Target, a bacterial ABM domain-containing protein: MTIHLRLRVAAARRDEFLAFLRDAVPFYERPGGIRVRLLRDERDPETYIEVIEYASRDAYERDQQRVEHDLEMRARLQRWRALLEGPPVVEVYAEDERSVQPVVEGKS

Starting antibody Fv, numbered sequentially along each chain: VH: QVQLKESGPGLVQPSQTLSLTCTVSGFSLTRSDVNWVRQATGRGLEWMGGVYSSGKGDYNSALKSRLTITRDTSKSQVFLKMHSLQSEDTATYYCARIPRYEYFFELPFDAWGQGTTVTVSS VL: DIQMTQSPASLSASLGETVTIECRASEDIYQALAWYQQKPGKSPQLLIYNANDLFTGVPSRFSGSGSGTQYSLKINSLQSEDVASYFCQHDLLLPLTFGGGTKLELK

Structure prediction before any mutation:
């Protein structure tokens, strides 16, 4: 299960935003089954995507408990929101179970 | 457009149970949290509790022992049931929405019902 | 629980004046603060979220500021339609709590 958080950060705040994430990402990943990456749009340097990968739906549901009730998580999310230009766009993806690999010619 | 409307009895006797309904339109209960907030005359606003877009609920600990909030997503309705009413429960009761933009982003209450006044008379 | 304290409880001002309403949290709320306007006989309406972000459709004469435990709402160039009660609210943790309100009247 993968979440994209598409967001904007003003250029003047870029260093503060990156420093925030370097401190926050270890906290986000601490429970296990959570991996966070940051992508930056090469053509629009104020646009980013935070990619959050959950190993299972259980990992996602446990993290939602932190998001909803944990003081340190909510404080970090408030600081995160304060660094953004407007609200983030949230997109949720699951891996497609069908392979996109080329058809292998073989004898059956 | 986004709308919420409270309905229920205006007058209730002490020790009875209050039942209120919030009927919503213009949004799905599976994509927003709906909460109840009350306002007594001459007193501030008090958050009572709510139901998340997931269907899970949370309550103000002061009211939790006598308060139940449930929903019916197919009818676009949220329900408040509160037992053992007393005179200090006289208030205007609002339902209000917290929009949830796909798991991680919330606004505060961006839409409120018109409110319904409940009087608990002895 | 986080307690919210508003001041003043009431104030009177003239059209065109700038007014400021204060809100103090009992502990750091990390700018998880909203402001609501409640006109007489009406339900509250959201003005400001995240301490300083204007909600859609709210006039730019409203602004919010603050951090830590101290926050304020400013109304520039007061209009007659701004006669209302104003409430702050934190949304950091449950329970959500509101300030006691500020009643704004015209002189």
């Amino acid at each position: 299960m993968t979440i994209h958080l598409r967001l904007r950060v003003a250029a003047a705040r870029r260093d503060e935003f990156l420093a925030f994430l370097r401190d926050a990402v270890p906290f986000y990943e601490r429970p296990g089954g959570i991996r966070v990456r940051l992508l930056r749009d090469e053509r629009d340097p104020e646009t980013y995507i935070e990619v959050i990968e959950y190993a299972s739906r259980d990992a996602y549901e446990r993290d939602q408990q932190r998001v909803e009730h944990d003081l340190e998580m909510r404080a970090r999310l408030q600081r995160w929101r304060a660094l953004l230009e407007g609200p983030p766009v949230v997109e949720v993806y699951a891996e497609d179970e069908r392979s996109v690999q080329p058809v292998v010619e073989g004898k059956s | 457009q986004v709308q919420l409307k409270e309905s229920g009895p205006g007058l209730v006797q002490p020790s009875q149970t209050l039942s209120l309904t919030c009927t919503v339109s213009g949004f799905s209960l599976t994509r927003s949290d709906v909460n109840w907030v009350r306002q007594a005359t001459g007193r501030g606003l008090e958050w009572m509790g709510g139901v998340y877009s997931s269907g899970k609920g949370d309550y103000n600990s002061a009211l939790k022992s006598r308060l139940t909030i449930t929903r019916d997503t197919s009818k676009s309705q949220v329900f408040l049931k509160m037992h053992s009413l007393q005179s200090e429960d006289t208030a205007t009761y609002y339902c209000a929405r917290i929009p949830r933009y796909e798991y991680f982003f919330e606004l505060p209450f961006d839409a409120w019902g018109q409110g319904t006044t409940v009087t608990v008379s002895s | 629980d986080i307690q919210m304290t508003q001041s003043p409880a009431s104030l009177s001002a003239s059209l065109g004046e700038t007014v400021t309403i204060e809100c103090r949290a009992s502990e750091d709320i990390y700018q998880a603060l909203a402001w609501y306007q409640q006109k007489p006989g009406k339900s509250p309406q959201l003005l400001i979220y995240n301490a300083n972000d204007l909600f859609t459709g709210v006039p730019s004469r409203f602004s919010g500021s603050g951090s830590g435990t101290q926050y304020s709402l400013k109304i520039n160039s007061l209009q007659s339609e701004d006669v209302a009660s104003y409430f702050c609210q934190h949304d950091l943790l449950l329970p959500l709590t509101f300030g006691g309100g500020t009643k704004l009247e015209l002189k």

All structures and binding outcomes here are computational predictions, and none has been measured.

## Design 1

Heavy Glu102 to Leu and Phe104 to Ile rank far lower than the starting antibody, our initial incumbent. In CDR-H3, Glu102 lies against target Val90, while Phe104 meets Leu5, Ile52 and Val67 and hydrogen-bonds to Arg81 through its backbone. The mutant has no reliable pose, leaving the cause open.

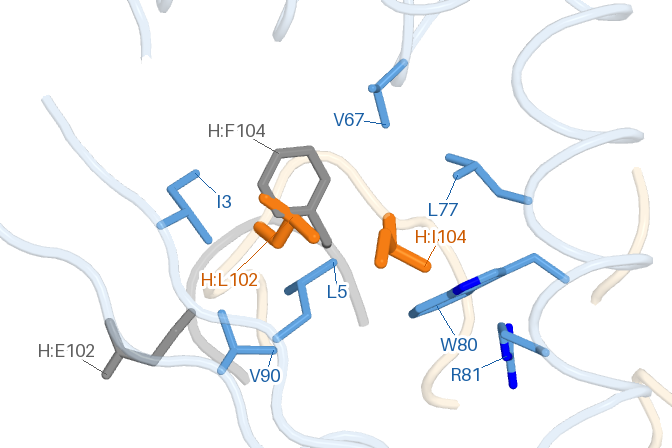
Heavy Glu102 to Leu and Phe104 to Ile near target Leu5, Val67 and Val90, with old side chains gray, new ones orange and target residues blue. These views use one predicted model apiece and draw its polar contacts as dashes; some don't hold up in repeat predictions, and the text doesn't count them.

## Design 2

With heavy Tyr101 to Arg and light Tyr30 to Phe, the modelled interface deteriorates sharply. Tyr101 only grazes target Val90, whereas Tyr30, in CDR-L1, rests on helical Ala75, Gln78 and Arg79. Either the added charge or the missing hydroxyl could explain the uncertain docking.

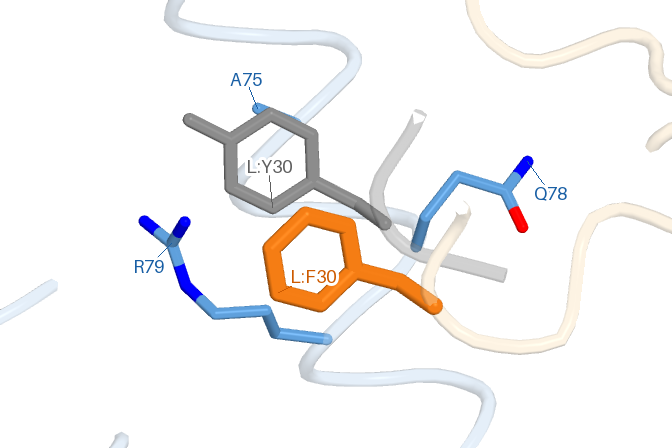
Light Tyr30 to Phe beside target Ala75, Gln78 and Arg79.

## Design 3

Heavy Tyr52 to Gln with light Leu93 to Tyr ranks much worse. The original residues, in CDR-H2 and CDR-L3, touch target Glu68 and Leu71 respectively. A bulky ring may fit poorly beside Leu71, though no dependable pose confirms this.

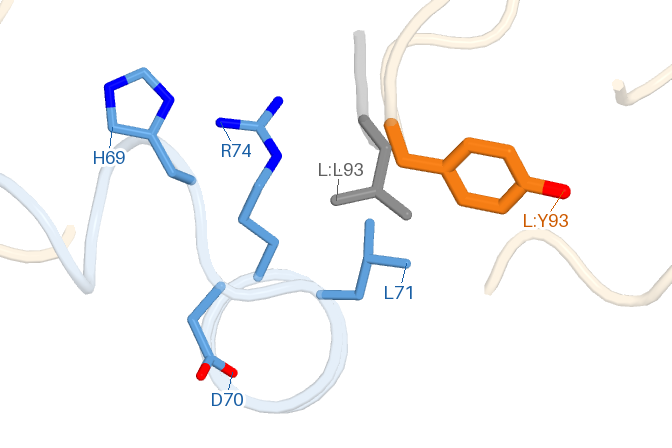
Light Leu93 to Tyr near target Leu71 and Arg74.

## Design 4

Heavy Phe104 to Ser plus Glu106 to Asp is far less likely to bind, by the model. Serine gives up the hydrophobic ring, and the shorter aspartate may strain Glu106's salt bridge to target Arg74. The new contacts are unresolved.

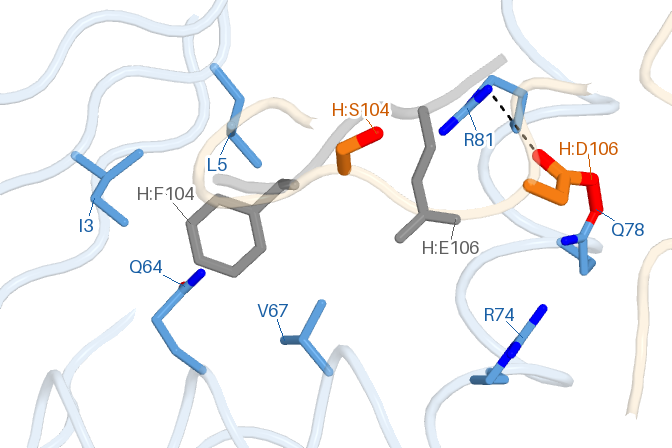
Heavy Phe104 to Ser and Glu106 to Asp near target Leu5, Val67 and Arg74.

## Design 5

Heavy Phe104 to Asn and light Leu94 to Ile leave the ranking about level, so the incumbent stays. Asn104 retains only target Val67, and Ile94 loses a marginal touch on His69. Heavy Tyr103 moves from target Tyr60 onto Leu5, Ile52 and Leu77, apparently compensating for the lost ring.

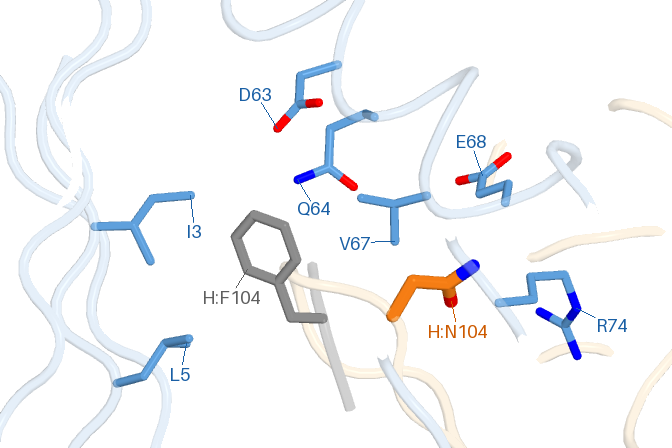
Heavy Phe104 to Asn near target Leu5 and Val67.

## Design 6

Light Tyr30 to Asn and Leu93 to Asp rank far lower. One removes the ring from the target helix around Gln78, and the other puts a charge beside hydrophobic Leu71. Both are plausible costs, but the binder cannot be placed confidently.

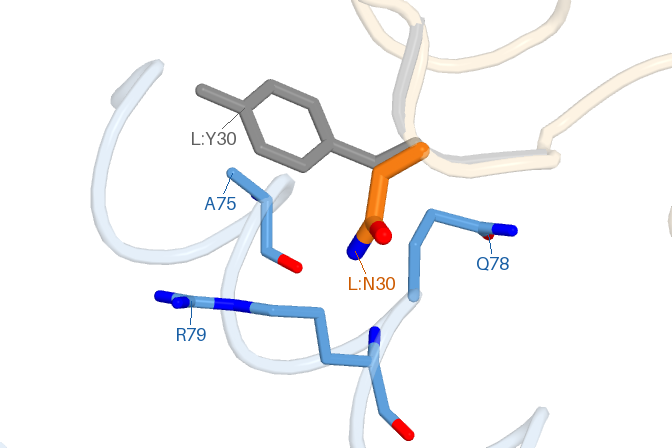
Light Tyr30 to Asn, overlaid on the incumbent's pose, beside target Ala75, Gln78 and Arg79.

## Design 7

Heavy Tyr103 to Gln with light Leu93 to Val ranks about the same and is not kept. Tyr103 contacts target Tyr60 and Val92, with a backbone hydrogen bond to Gln64; glutamine simply rests against Gln64. Val93 still reaches Leu71. The ring seems dispensable in this arrangement.

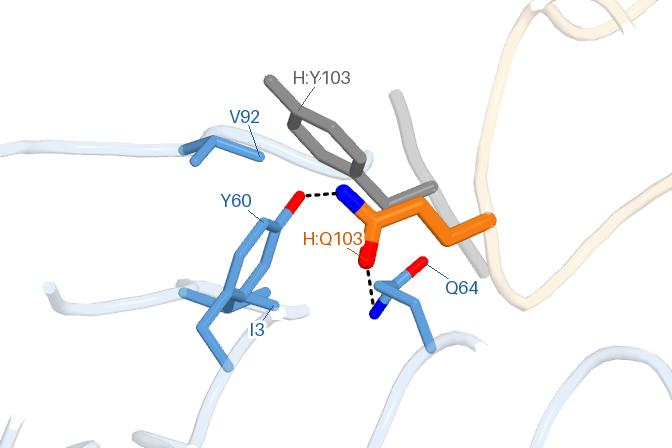
Heavy Tyr103 to Gln among target Tyr60, Gln64 and Val92.

## Design 8

After heavy Tyr52 to His and light Tyr30 to Ala, the design ranks much worse. Histidine offers target Glu68 a smaller ring, while alanine leaves little to cover the helix at Gln78. No trustworthy pose emerges to separate these effects.

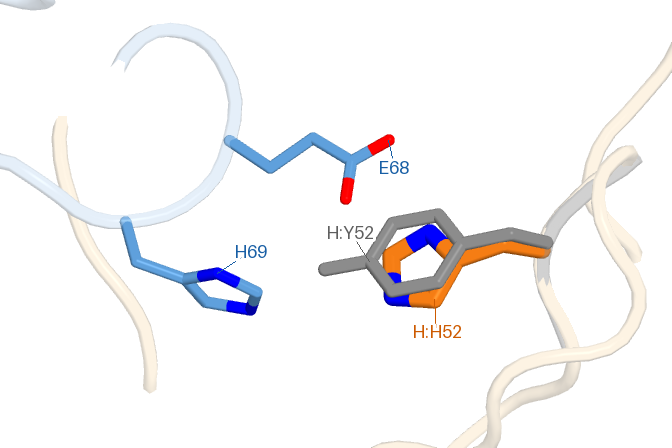
Heavy Tyr52 to His, overlaid on the incumbent's pose, near target Glu68 and His69.

## Design 9

The modelled interface deteriorates greatly with heavy Phe105 to Tyr and light Ala32 to Lys. Phe105 sits against target Arg81, Pro87 and Pro88, and Ala32 against Gln78. A long cation may suit this arginine-rich helix poorly, although the mutant's placement is uncertain.

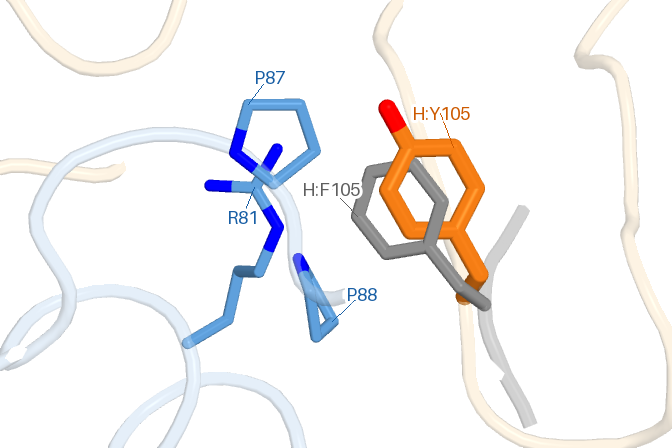
Heavy Phe105 to Tyr beside target Arg81, Pro87 and Pro88.

## Design 10

Heavy Tyr101 to Arg, now with light Tyr30 to Leu, ranks lower. The drop is milder than in design 2, suggesting that, alongside Arg101, leucine is less costly than phenylalanine at light 30. Neither pose is reliable enough to show why.

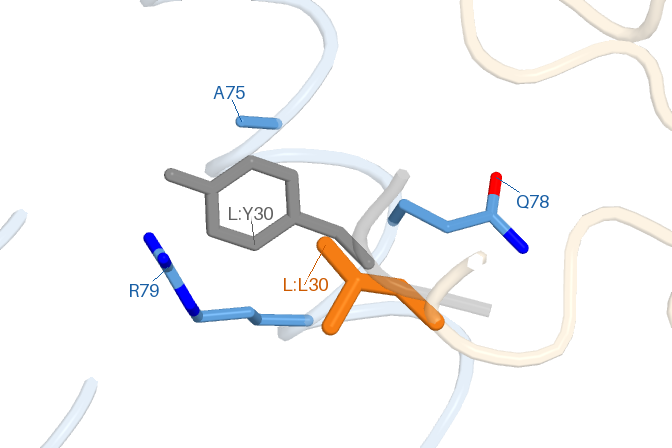
Light Tyr30 to Leu beside target Ala75, Gln78 and Arg79.

## Design 11

Heavy Tyr103 to Thr and light Ala32 to Ser make binding much less likely, by the model. Threonine may be too short for the surface at target Tyr60 and Val92, and serine adds polarity against Gln78. Without credible docking, both explanations are tentative.

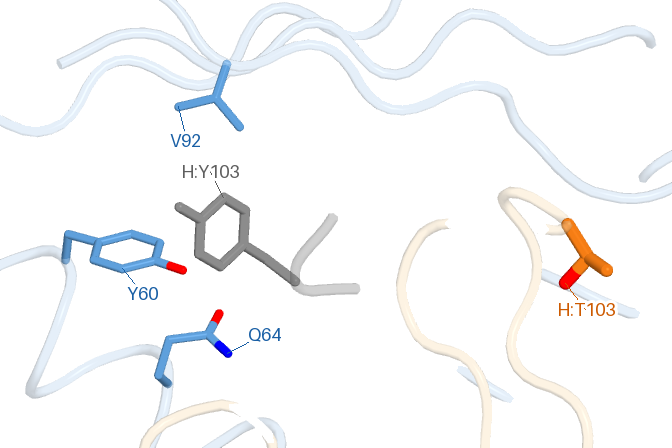
Heavy Tyr103 to Thr, overlaid on the incumbent's pose, near target Tyr60, Gln64 and Val92.

## Design 12

Heavy Phe105 to Ile with light Gln31 to Tyr ranks far worse. A branched side chain replaces the flat ring against target Pro87 and Pro88, and a ring arrives where Gln31 merely brushes Gln78 and Ala82. The complex is too uncertain to implicate either.

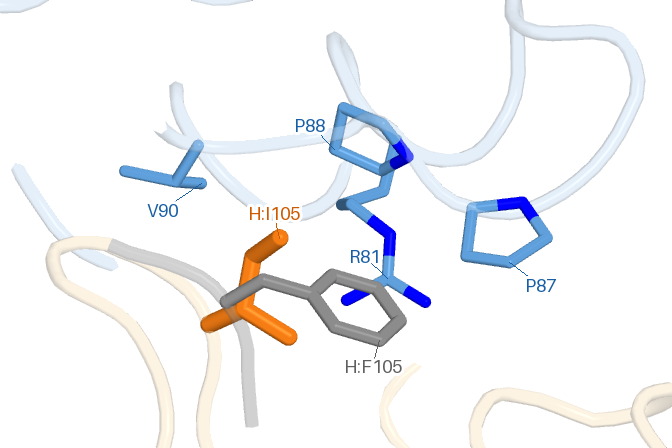
Heavy Phe105 to Ile near target Arg81, Pro87 and Pro88.

## Design 13

For heavy Arg100 to Lys and light Tyr30 to Gln, the ranking falls steeply, and the pose is unresolved. Arg100 hardly contacts target Glu68, and lysine preserves its charge. Losing Tyr30's packing is the more obvious suspect, though it is not isolated.

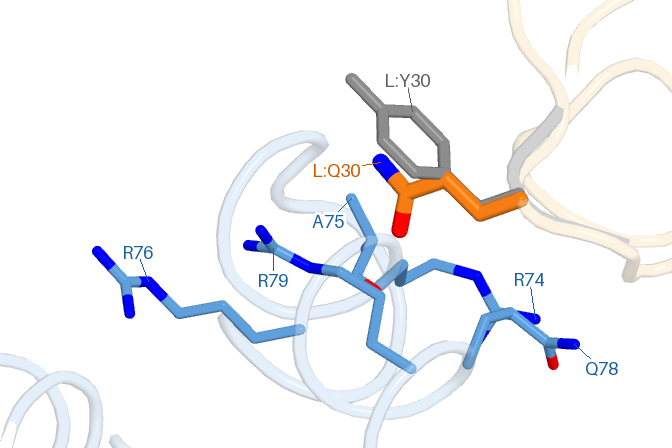
Light Tyr30 to Gln, overlaid on the incumbent's pose, near target Ala75, Gln78 and Arg79.

## Design 14

Heavy Tyr101 to Leu and light Leu94 to Tyr rank higher, making this the incumbent. Neither new residue holds a steady contact, so the gain may be indirect. Heavy Tyr103 leaves target Tyr60 and gains Ile52, while Phe104 releases Leu5 and Ile52. Heavy Glu106 gains a salt bridge to Arg81, and light Tyr30 a backbone hydrogen bond to Gln78.

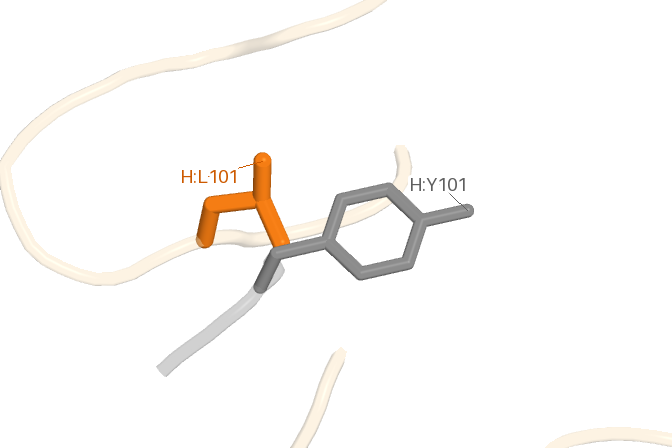
Heavy Tyr101 to Leu, with no target residue close enough to draw.

## Design 15

With heavy Phe104 to Tyr and light Leu93 to Ile, the modelled interface improves, and both mutations carry forward. Phe104 leaned on target Arg81; tyrosine hydrogen-bonds to it and also reaches Trp80 and Pro88. Ile93 keeps Leu71 and adds His69, Asp70 and Arg74. Broader packing at either site could account for the gain.

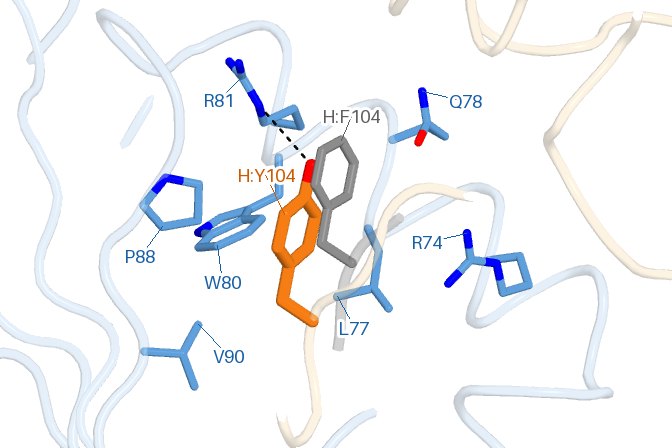
Heavy Phe104 to Tyr among target Trp80, Arg81 and Pro88.

## Design 16

Heavy Tyr52 to Asn plus Leu101 to Gln ranks better and becomes the incumbent. Tyr52, by now against target His69, gives way to an amide that hydrogen-bonds to Glu68. Gln101 touches Val90, as leucine did in design 15. Heavy Asp58 gains a hydrogen bond to His69. These polar contacts may outweigh heavy Asp33 and Asp58 nearing the like-charged Glu68, and light Ile93 losing Arg74.

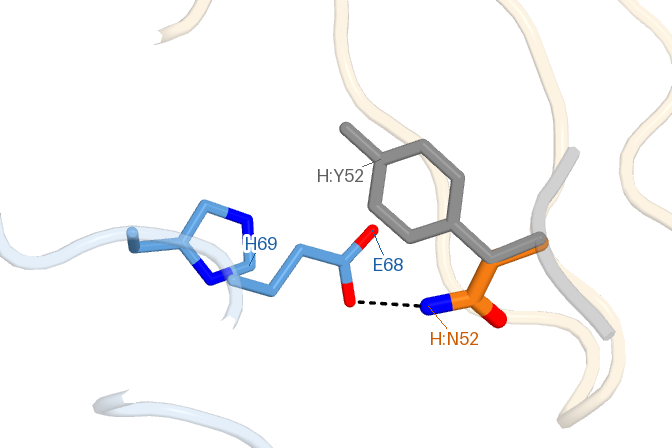
Heavy Tyr52 to Asn beside target Glu68 and His69.

## Design 17

Heavy Tyr103 to Ser and light Tyr30 to Asp rank far lower. Tyr103 now fills a hydrophobic pocket of target Ile3, Leu5, Ile52, Val67, Met73 and Leu77; serine only hydrogen-bonds to Gln64. Heavy Tyr104 shifts onto Leu5 and Ile52, abandoning Arg81 and Pro88. Asp30 keeps only its packing against Gln78, and light Tyr94 loses a hydrogen bond to Glu68. Two rings are probably too much to give up.

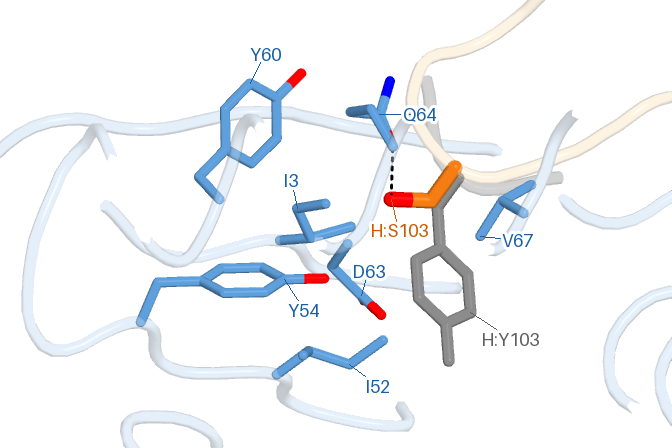
Heavy Tyr103 to Ser near target Ile3, Ile52, Gln64 and Val67.

## Design 18

Light Leu92 to Met with Tyr94 to Phe ranks worse. Met92 preserves the backbone hydrogen bond to target Arg74 but trades Leu71 for Ala75. Lacking the hydroxyl, Phe94 cannot hydrogen-bond to Glu68 and only skims it and His69. Heavy Asp58 also loses its packing on His69. Either mutation could contribute.

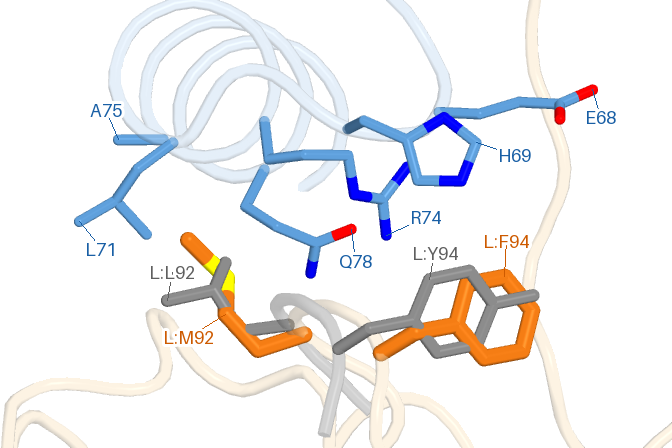
Light Leu92 to Met and Tyr94 to Phe near target Glu68, His69, Leu71 and Arg74.

## The resulting antibody

Design 16 is best overall, ranking far above the start with a confidently predicted interface. It carries heavy Asn52, Gln101 and Tyr104 and light Ile93 and Tyr94.

Its sequence: VH: QVQLKESGPGLVQPSQTLSLTCTVSGFSLTRSDVNWVRQATGRGLEWMGGVNSSGKGDYNSALKSRLTITRDTSKSQVFLKMHSLQSEDTATYYCARIPRQEYYFELPFDAWGQGTTVTVSS VL: DIQMTQSPASLSASLGETVTIECRASEDIYQALAWYQQKPGKSPQLLIYNANDLFTGVPSRFSGSGSGTQYSLKINSLQSEDVASYFCQHDLIYPLTFGGGTKLELK

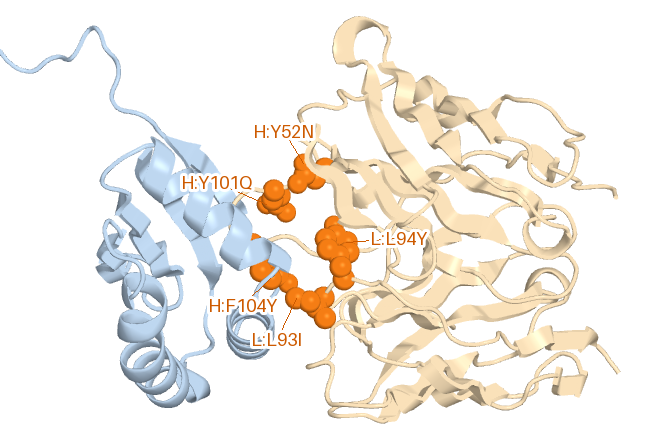
The final complex, with the target pale blue, the binder pale orange and mutated side chains as orange spheres.

## What this target wants

The predictions favor an aromatic ring in the pocket around target Leu5, Ile52 and Val67, here heavy Tyr103. Beside it, heavy Tyr104 covers Trp80, Arg81 and Pro88, and Phe105 meets Val67 and Glu68.

Target Glu68 suits hydrogen-bond donors and a positive charge, supplied by heavy Asn52, light Tyr94 and heavy Arg100. Target Arg81 suits acids, namely heavy Glu106 and light Asp53. Around target Leu71, aliphatic side chains at light 92 and 93 are favored, with tyrosine at light 30 along the helix at Gln78.

The predictions argue against replacing light Tyr30, enlarging light Ala32, placing a ring or charge at light 93, or shrinking heavy 103 to serine or threonine. Because every mutation came paired with another, these single-position preferences remain inferences.